# Fitting an antibody Fv to an acidic face of a DUF1902 protein

The site on this DUF1902 domain-containing protein from Actinophytocola sp. posed a mixed chemical problem. Nonpolar side chains from strands and helix lay among aspartates and a glutamate, so a binder had to cover greasy surface without stranding carboxylates away from water or a polar partner.

Target sequence: MNVTVTRDDGLWVAVAEGLPEGVVGAMDYEHFSDLHAEFPDFLADLLDRDPGPIEWRYEIKSWRPSGNAIGRTP

Starting Fv: VH: QVQLQQSGAELMKPGASVKISCKATGYTFTDHYIAWVKQRPGHGLEWIGEIDPEDGDTNYNEKFKGKATFTADTSSNTAYMQLSSLTSEDSAVYYCARGLGSTTRLAYWGQGTTLTVSS VL: DIQMTQTTSSLSASLGDRVTISCRASQDIRKNLNWYQQKPDGTVKLLIYYTSRLQSGVPSRFSGSGSGTDYSLTISNLEQEDIATYFCQQTYKYPFTFGGGTKLEIK

Predicted structure:
Amino acid sequence: MNVTVTRDDGLWVAVAEGLPEGVVGAMDYEHFSDLHAEFPDFLADLLDRDPGPIEWRYEIKSWRPSGNAIGRTP
Amino acid sequence: QVQLQQSGAELMKPGASVKISCKATGYTFTDHYIAWVKQRPGHGLEWIGEIDPEDGDTNYNEKFKGKATFTADTSSNTAYMQLSSLTSEDSAVYYCARGLGSTTRLAYWGQGTTLTVSS
Amino acid sequence: DIQMTQTTSSLSASLGDRVTISCRASQDIRKNLNWYQQKPDGTVKLLIYYTSRLQSGVPSRFSGSGSGTDYSLTISNLEQEDIATYFCQQTYKYPFTFGGGTKLEIK
Repeated sequence: MNVTVTRDDGLWVAVAEGLPEGVVGAMDYEHFSDLHAEFPDFLADLLDRDPGPIEWRYEIKSWRPSGNAIGRTP
Repeated sequence: QVQLQQSGAELMKPGASVKISCKATGYTFTDHYIAWVKQRPGHGLEWIGEIDPEDGDTNYNEKFKGKATFTADTSSNTAYMQLSSLTSEDSAVYYCARGLGSTTRLAYWGQGTTLTVSS
Repeated sequence: DIQMTQTTSSLSASLGDRVTISCRASQDIRKNLNWYQQKPDGTVKLLIYYTSRLQSGVPSRFSGSGSGTDYSLTISNLEQEDIATYFCQQTYKYPFTFGGGTKLEIK
């Protein structure tokens, strides 16, 4: 499962892709360590199952073009 | 200091179109989604949809498809909502609000724009 | 669409009281629930997101709880400035629907 992490308004923001239609998986955290410790549990609760392996992507928030500008390997 | 400043009240006739503006200051306009919310007396709040100002991508509540059209002008840091084919049901206060990564957390709201549609 | 119900449309309380406002979803929203305050002048402010997370700058006398379909906002030590209408909103699935609101009055 792909998760994009950005720094925004003094918060760490995580946004998951590949969720069921209409389901939104976004959360923010004051500390980066909280994001990594808690976001997988948030996704598991959201999905009512193990989200499986997470592929973390990190963006510079002050440069937030459309998703294709992040540069991802397939 | 994040601020969303909306255009002033509108008085319109049925069948017309109107364009409500939402000017953003205090942050990088293209970094955050803008949501639009409708409030009629006695009907609470309704989420109309959202726009990503970076690429103009939109997501509309199905109830408002064909009624509302969102645009964003990055040269003026202004989001717009156009309402077409106005009826009395469109009389409401309309808010813009800023999301964070998405519109699941609307931390900043405009002051609201009152639209009155009457014969 | 997920329906959000606030069965209490109006609530009266005294200064210093502890009040609880309820919100029910038509299906499990996995704690994806926000609370907003709308003052009489129309000003809207986010109070709580993801059931219990306090928005920056919001007084700690506001708190949220719940799971599944049942959620609540609690205001302790009620103050005059808390006169407002309170709305819940689910953010689990599009469209992000709101409850009908609960108007809080000070007697």

Structures and outcomes alike were inferred from computer predictions, and nothing was measured. H: and L: mark the binder's heavy and light chains, each numbered sequentially, and residues without a prefix belong to the target. Each variant was built on and compared with the parent sequence, meaning the best design up to that point. Swaps carried forward only where noted.

## The carboxylates around the nonpolar patch

Bearing H:E54I/L:R30Y, the binder was predicted to bind about as strongly as the parent. H:Ile54 gave up the glutamate's contacts with Arg64 and Pro65. L:Arg30 had lain against Asp45 and Leu46 and formed a salt bridge with Asp48, whereas tyrosine reached only Asp45. Either those contacts were worth little here or the swaps offset each other.

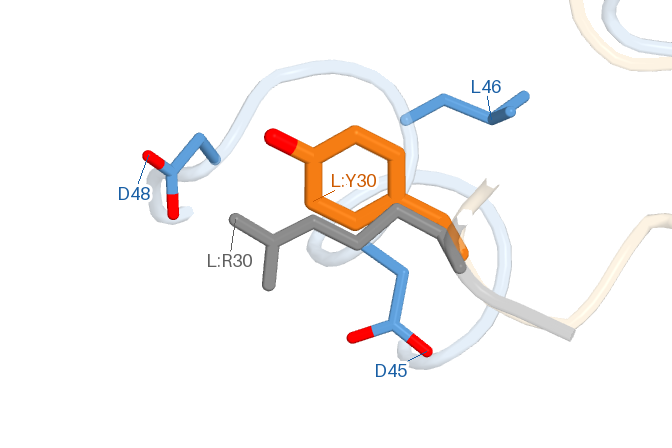
L:R30Y beside target Asp45, Leu46 and Asp48, with the old side chain gray, the new one orange and target residues blue. In every panel, a dashed line is a polar contact in that particular model; a bond that most other predictions lack is treated as absent in the text.

Once H:D55H/H:R105D was introduced, predicted binding became far looser. H:Asp55 had touched Ser66, and H:Arg105 had paired with Asp28. No reliable pose emerged for the variant. Putting a carboxylate opposite Asp28 was the likely problem, though neither swap was tested alone.

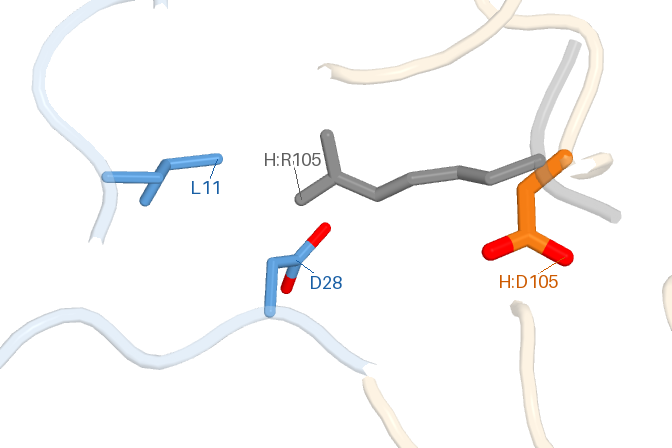
H:R105D with target Leu11 and Asp28.

The binder with L:R30K/L:Y92F far outbound the parent in the prediction and became the new parent sequence. L:Lys30 retained the Asp48 salt bridge and the contacts with Asp45 and Leu46. L:Phe92, like the tyrosine, rested against Val23 and Leu46 and made a backbone hydrogen bond with Val24. Elsewhere, H:Asp31 lost a backbone hydrogen bond to Arg64. Shedding a hydroxyl beside nonpolar residues may have helped, but such similar contacts did not explain so large a gain.

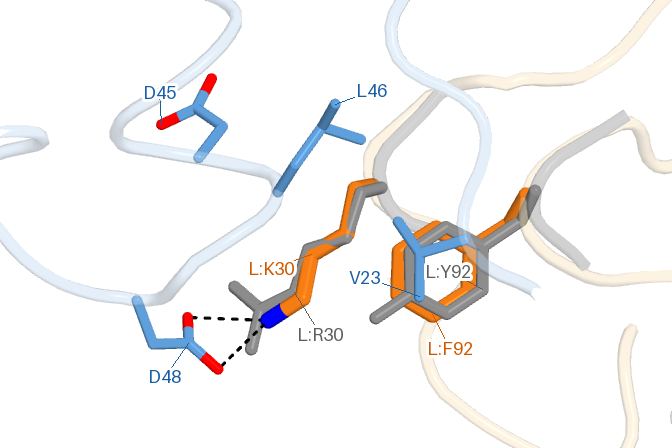
L:R30K/L:Y92F with target Val23, Asp45, Leu46 and Asp48.

The L:R53G variant lost predicted affinity. L:Arg53 had done three jobs: lying against Met27, hydrogen bonding to the Asp28 backbone and forming a salt bridge with Glu38. Glycine did none of them. A long, partly aliphatic chain with a positive tip seemed well matched to this mixed surface.

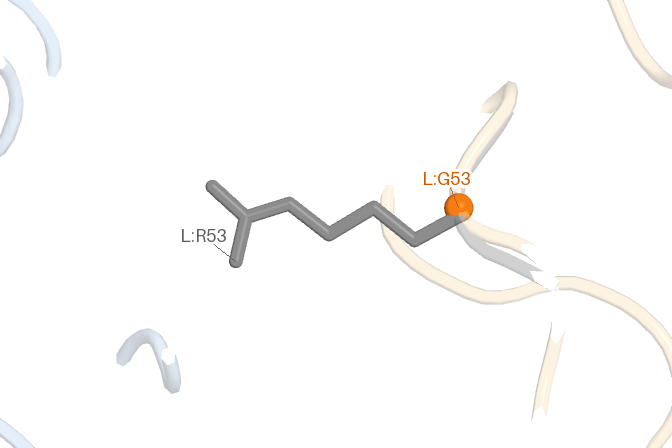
L:R53G, with the old binder overlaid on the new pose and no target residue near enough to draw.

## The heavy-chain loops and the strands

With H:I34L/H:L100I, the binder was computed to bind more strongly, and both swaps carried forward. H:34 made no lasting target contact either way. H:Leu100 had touched Asp8, Asp9, Val13 and Asp28, while isoleucine settled against Asp9 and Leu11. The pose shifted, taking H:Thr104 off Val24 and bringing H:Ser102 against Ala26 and Met27, with a backbone hydrogen bond to Asp28. The benefit may have come from reseating the loop, and could not be assigned to one swap.

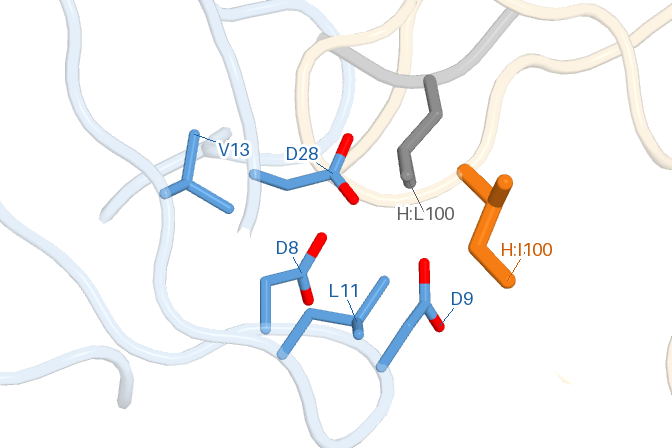
H:L100I with target Asp8, Asp9, Leu11, Val13 and Asp28.

With H:Y33Q, the modelled binder appeared to bind less tightly. H:Tyr33 had only grazed Asn68 and Arg72, and glutamine made no lasting contact. In the shifted pose, H:Thr104 returned to Val24, while H:Ile100 left Asp9 and H:Ser102 left Ala26 and Met27. The tyrosine may have helped position the neighboring loop.

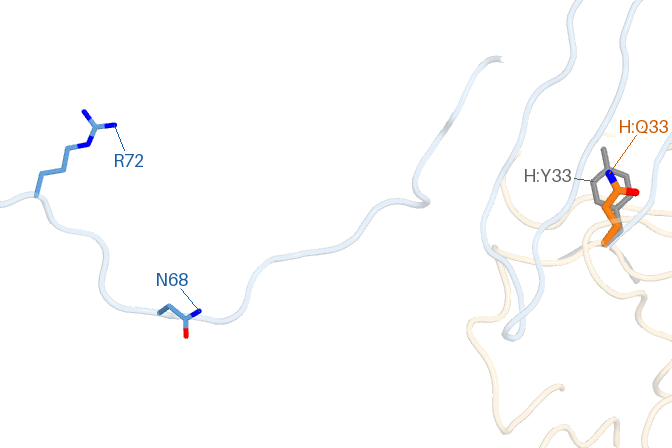
H:Y33Q with target Asn68 and Arg72.

Bearing H:S102I/L:Y94D, the binder was expected to bind less strongly. H:Ile102 kept the Ala26 and Met27 contacts and the backbone hydrogen bond to Asp28, but lacked serine's additional hydrogen bond to that residue. L:Asp94 preserved the backbone bond with Gly22 but lost tyrosine's contact with Val24. Either could have cost affinity, and a carboxylate is generally a poor cover for valine.

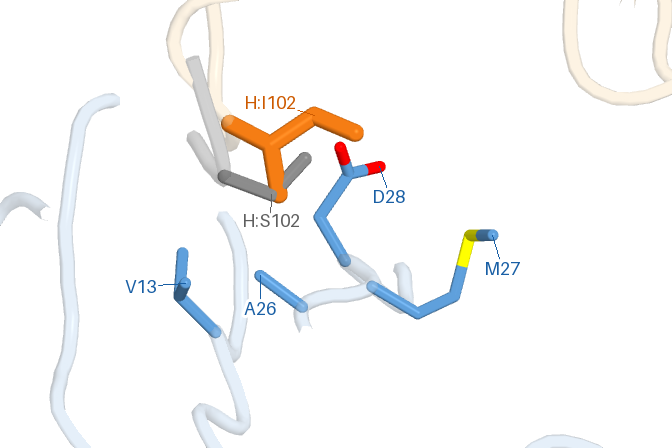
H:S102I with target Val13, Ala26, Met27 and Asp28.

Once H:Y33F/L:F92Y was made, the binder was predicted to hold the target more loosely. H:Phe33 contacted Ile70 and Arg72, and L:Tyr92 made the same contacts as phenylalanine, but H:Ser102 lost contacts with Met27 and Asp28. The result fitted a preference for phenylalanine at L:92 without isolating it.

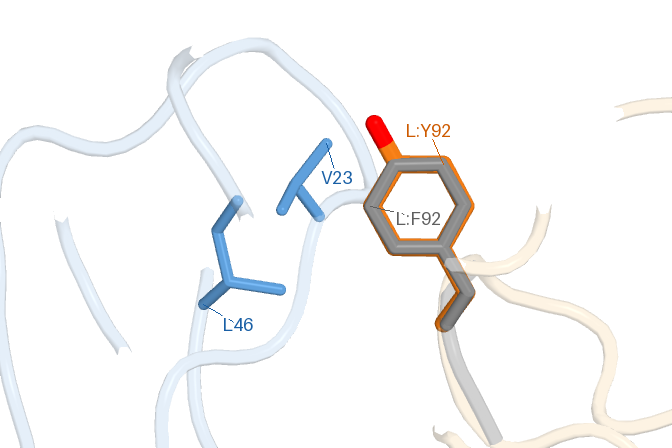
L:F92Y with target Val23 and Leu46.

## The light-chain contacts and their neighbors

The binder with L:K30Y/L:Y94K fell far below the parent in predicted affinity. L:Tyr30 touched only Asp45, giving up Leu46 and the Asp48 salt bridge, while L:Lys94 kept tyrosine's contacts with Gly22 and Val24. The pose moved, H:Ile100 and H:Ser102 lost contacts, and H:Asp31 came close to the like-charged Asp8. Losing L:Lys30 was a plausible cause, although tyrosine had been tolerated there in the earlier pair that replaced arginine.

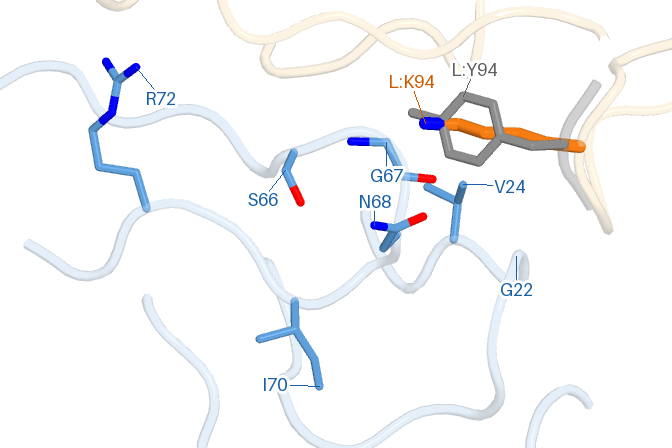
L:Y94K with target Gly22, Val24, Ser66, Gly67, Asn68, Ile70 and Arg72.

The L:Y50F/L:T91S variant lost computed affinity. L:Phe50 still lay against Met27 and Phe42, and L:Ser91 brushed Val24 as threonine had. These local contacts did not explain the loss. The pose did shift, again separating H:Ile100 from Asp9 and H:Ser102 from Ala26 and Met27.

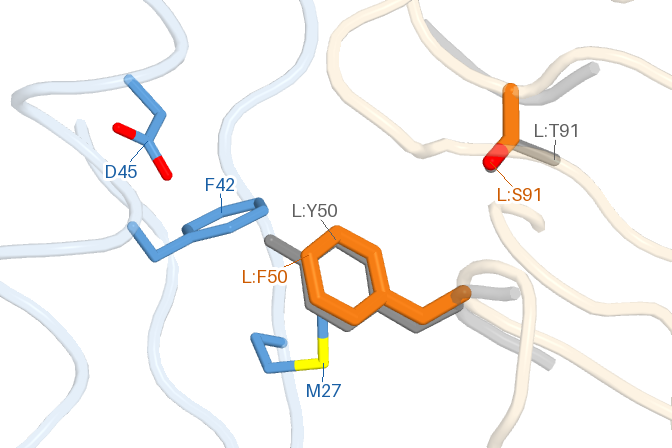
L:Y50F/L:T91S with target Met27, Phe42 and Asp45.

H:G99D/L:Y49F gave a binder predicted to be weaker than the parent. H:Gly99 had skimmed Asp9, while aspartate found no lasting partner. L:49 stayed in marginal contact with Asp28. The heavy-chain loop rearranged, with H:Gly101 hydrogen bonding to Asp8 and H:Thr103 replacing H:Ser102 at Ala26. Added negative charge or lost glycine flexibility may have been responsible.

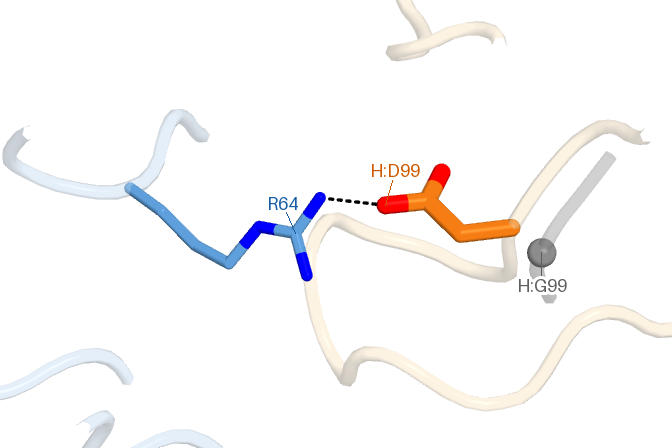
H:G99D with target Arg64.

## The edges of the site and the central heavy-chain loop

With H:T30R/H:D57N, the binder appeared to bind less tightly in the model. H:Arg30 just reached Ser62, where threonine had made no contact, and H:Asn57 lost the aspartate's faint contact with Arg72. These peripheral swaps added little, and the accompanying shift cost H:Ile100 and H:Ser102 contacts.

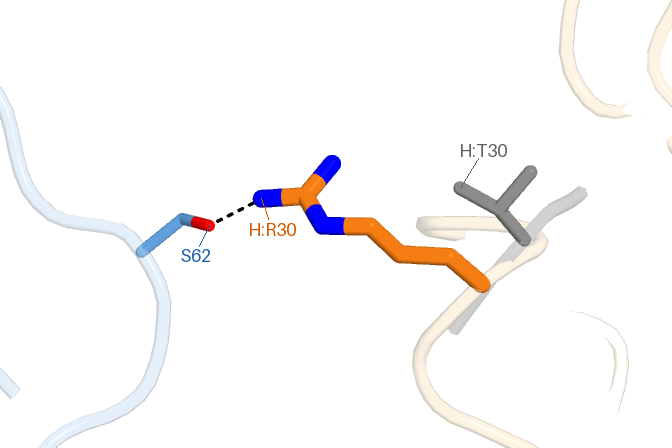
H:T30R with target Ser62.

Bearing H:H32R/H:G101D, the binder was predicted to bind far less strongly. H:Arg32 turned histidine's light contact with Asp8 into a salt bridge. H:Gly101 had sat loosely among Asp9, Leu11, Val13 and Asp28, whereas aspartate grazed Val13 and Val15 in a shifted pose. A carboxylate beside valines may have cost more than the new salt bridge repaid.

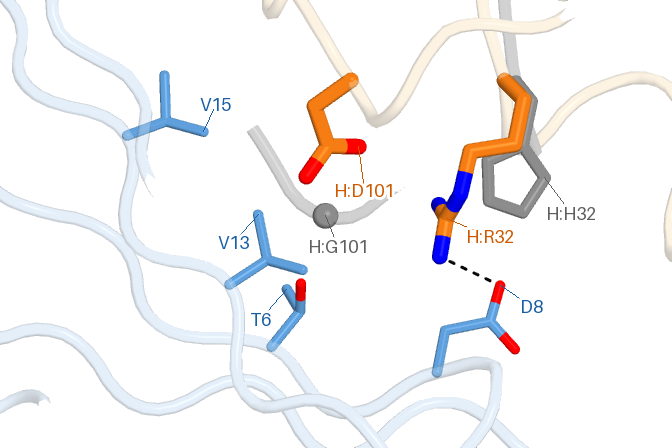
H:H32R/H:G101D with target Thr6, Asp8, Val13 and Val15, the old binder overlaid on the new pose.

Once L:K30N was introduced, computed binding was far looser. Asparagine still touched Asp45 and Leu46, and it hydrogen bonded to Asp48 and the Asp45 backbone. However, the salt bridge was gone and L:Asp28 now lay close to the target's Asp48. This single swap showed that lysine mattered, probably by both pairing with Asp48 and buffering the nearby negative charge. Charge alone was an incomplete explanation, since arginine had made the same bridge and seemed replaceable.

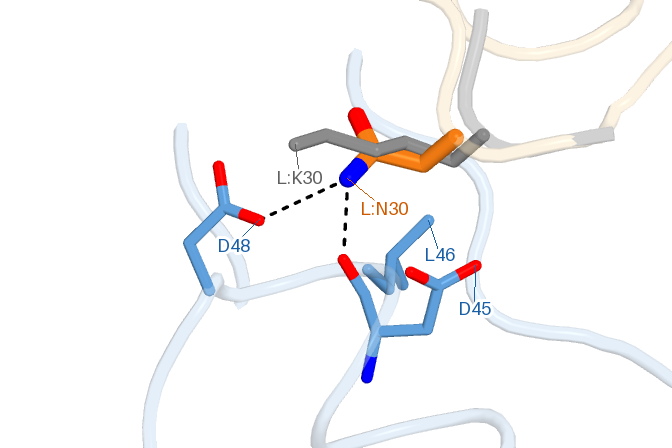
L:K30N with target Asp45, Leu46 and Asp48.

The binder with H:I100V/L:Y49W roughly matched the parent in the prediction and was not kept. The shorter H:Val100 only brushed Asp9, Leu11 and Asp28, while the larger L:Trp49 gained firmer contact with Met27 and Asp28. The pose shifted and H:Ser102 lost a hydrogen bond to Asp28. Gains and losses may have cancelled.

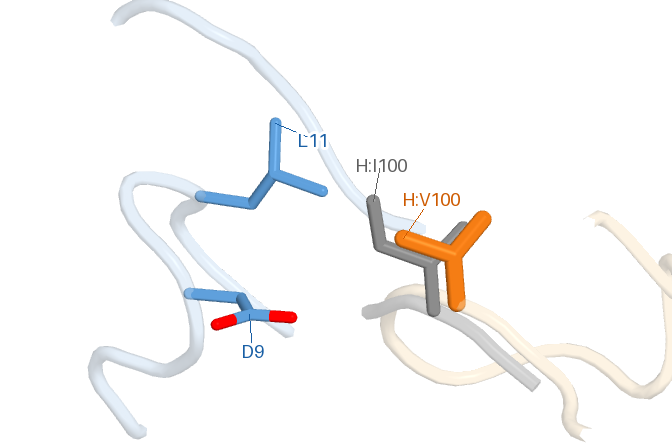
H:I100V with target Asp9 and Leu11.

The H:G101L variant lost a great deal of predicted affinity. Leucine reached Asp8, Val13 and Trp63, but in a changed pose that broke the H:Ile100 contact with Asp9 and the H:Ser102 contacts with Ala26 and Met27. Taken with the aspartate result, this suggested that the position needed glycine's small size or backbone freedom.

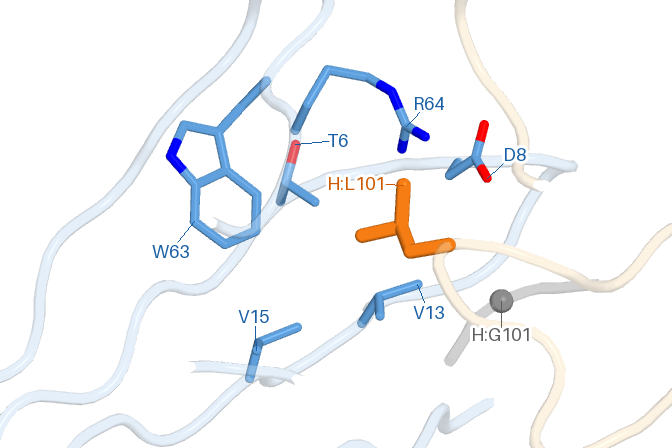
H:G101L with target Thr6, Asp8, Val13, Val15, Trp63 and Arg64, the old binder overlaid on the new pose.

H:E50D/H:D57N was computed to bind more weakly than the parent. H:50 made no lasting contact before or after. H:Asn57, previously an aspartate grazing Arg72, now hydrogen bonded to it, as did H:Asn59. These outlying bonds apparently did not compensate for a shift that again displaced H:Ile100 and H:Ser102.

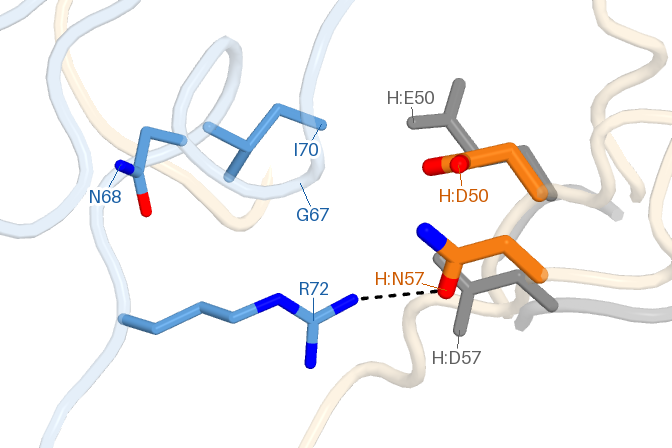
H:E50D/H:D57N with target Gly67, Asn68, Ile70 and Arg72.

With H:S102K, the binder appeared to bind more tightly in the prediction, and the swap was kept. Lysine gave up serine's hydrogen bonds to Asp28 and its Met27 contact, only brushing Val15 and Ala26. In the new pose, H:Asp31 formed a salt bridge with Lys61 despite nearing Asp8, and H:His32 hydrogen bonded to Asp9. Those bonds, or extra positive charge near an acidic face, may have helped, but lysine's own contacts did not explain the gain. Serine's contacts were evidently dispensable, so their loss could not fully account for the earlier setbacks.

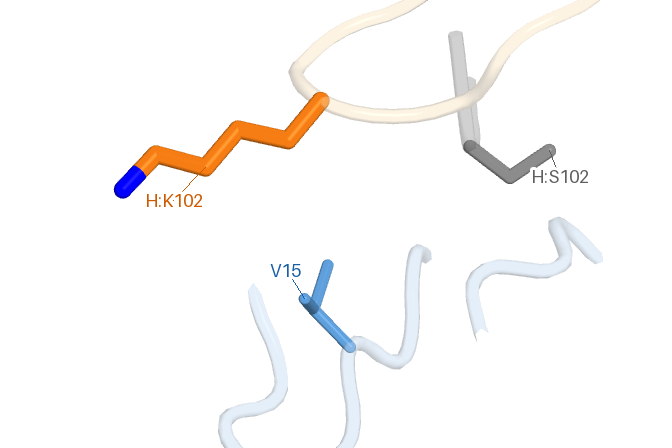
H:S102K with target Val15, the old binder overlaid on the new pose.

## What the predictions favored at this site

The best design overall carried H:I34L/H:L100I/H:S102K and L:R30K/L:Y92F. It was predicted to bind far more strongly than the starting Fv, with a confidently modelled interface.

Final Fv: VH: QVQLQQSGAELMKPGASVKISCKATGYTFTDHYLAWVKQRPGHGLEWIGEIDPEDGDTNYNEKFKGKATFTADTSSNTAYMQLSSLTSEDSAVYYCARGIGKTTRLAYWGQGTTLTVSS VL: DIQMTQTTSSLSASLGDRVTISCRASQDIKKNLNWYQQKPDGTVKLLIYYTSRLQSGVPSRFSGSGSGTDYSLTISNLEQEDIATYFCQQTFKYPFTFGGGTKLEIK

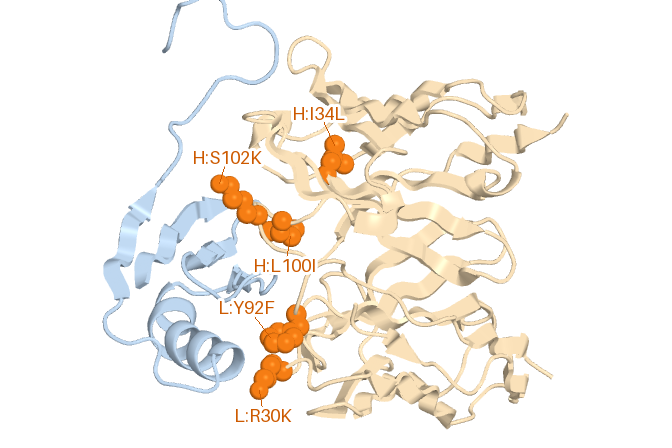
The whole final complex, with the target pale blue, the binder pale orange and side chains changed from the start as orange spheres.

The predictions favored positive side chains placed against the target's carboxylates: L:Lys30 at Asp48, L:Arg53 at Glu38, H:Arg105 at Asp28 and H:Arg98 at Asp9. Single swaps supported the first two, H:Arg105 was changed only in a pair, and H:Arg98 was never varied.

Between those charges, the favored design covered the nonpolar surface with aromatics. L:Phe92 met Val23 and Leu46, L:Tyr50 met Met27 and Phe42, and L:Tyr94 and L:Phe96 met Val24, with backbone hydrogen bonds to Gly22 and Val24 fixing the loop. In the heavy chain, the predictions favored tyrosine at H:33, glycine at H:101 and lysine at H:102, with H:Ile100 against Asp9 and H:Thr103 covering Val13, Ala26 and Met27.

The changes to avoid, by these predictions, were removing L:Lys30 or L:Arg53, adding bulk at H:101 and, less certainly because they came in pairs, putting new aspartates into the central heavy-chain loop. Extra contacts toward Arg72 brought no predicted improvement in the variants that made them.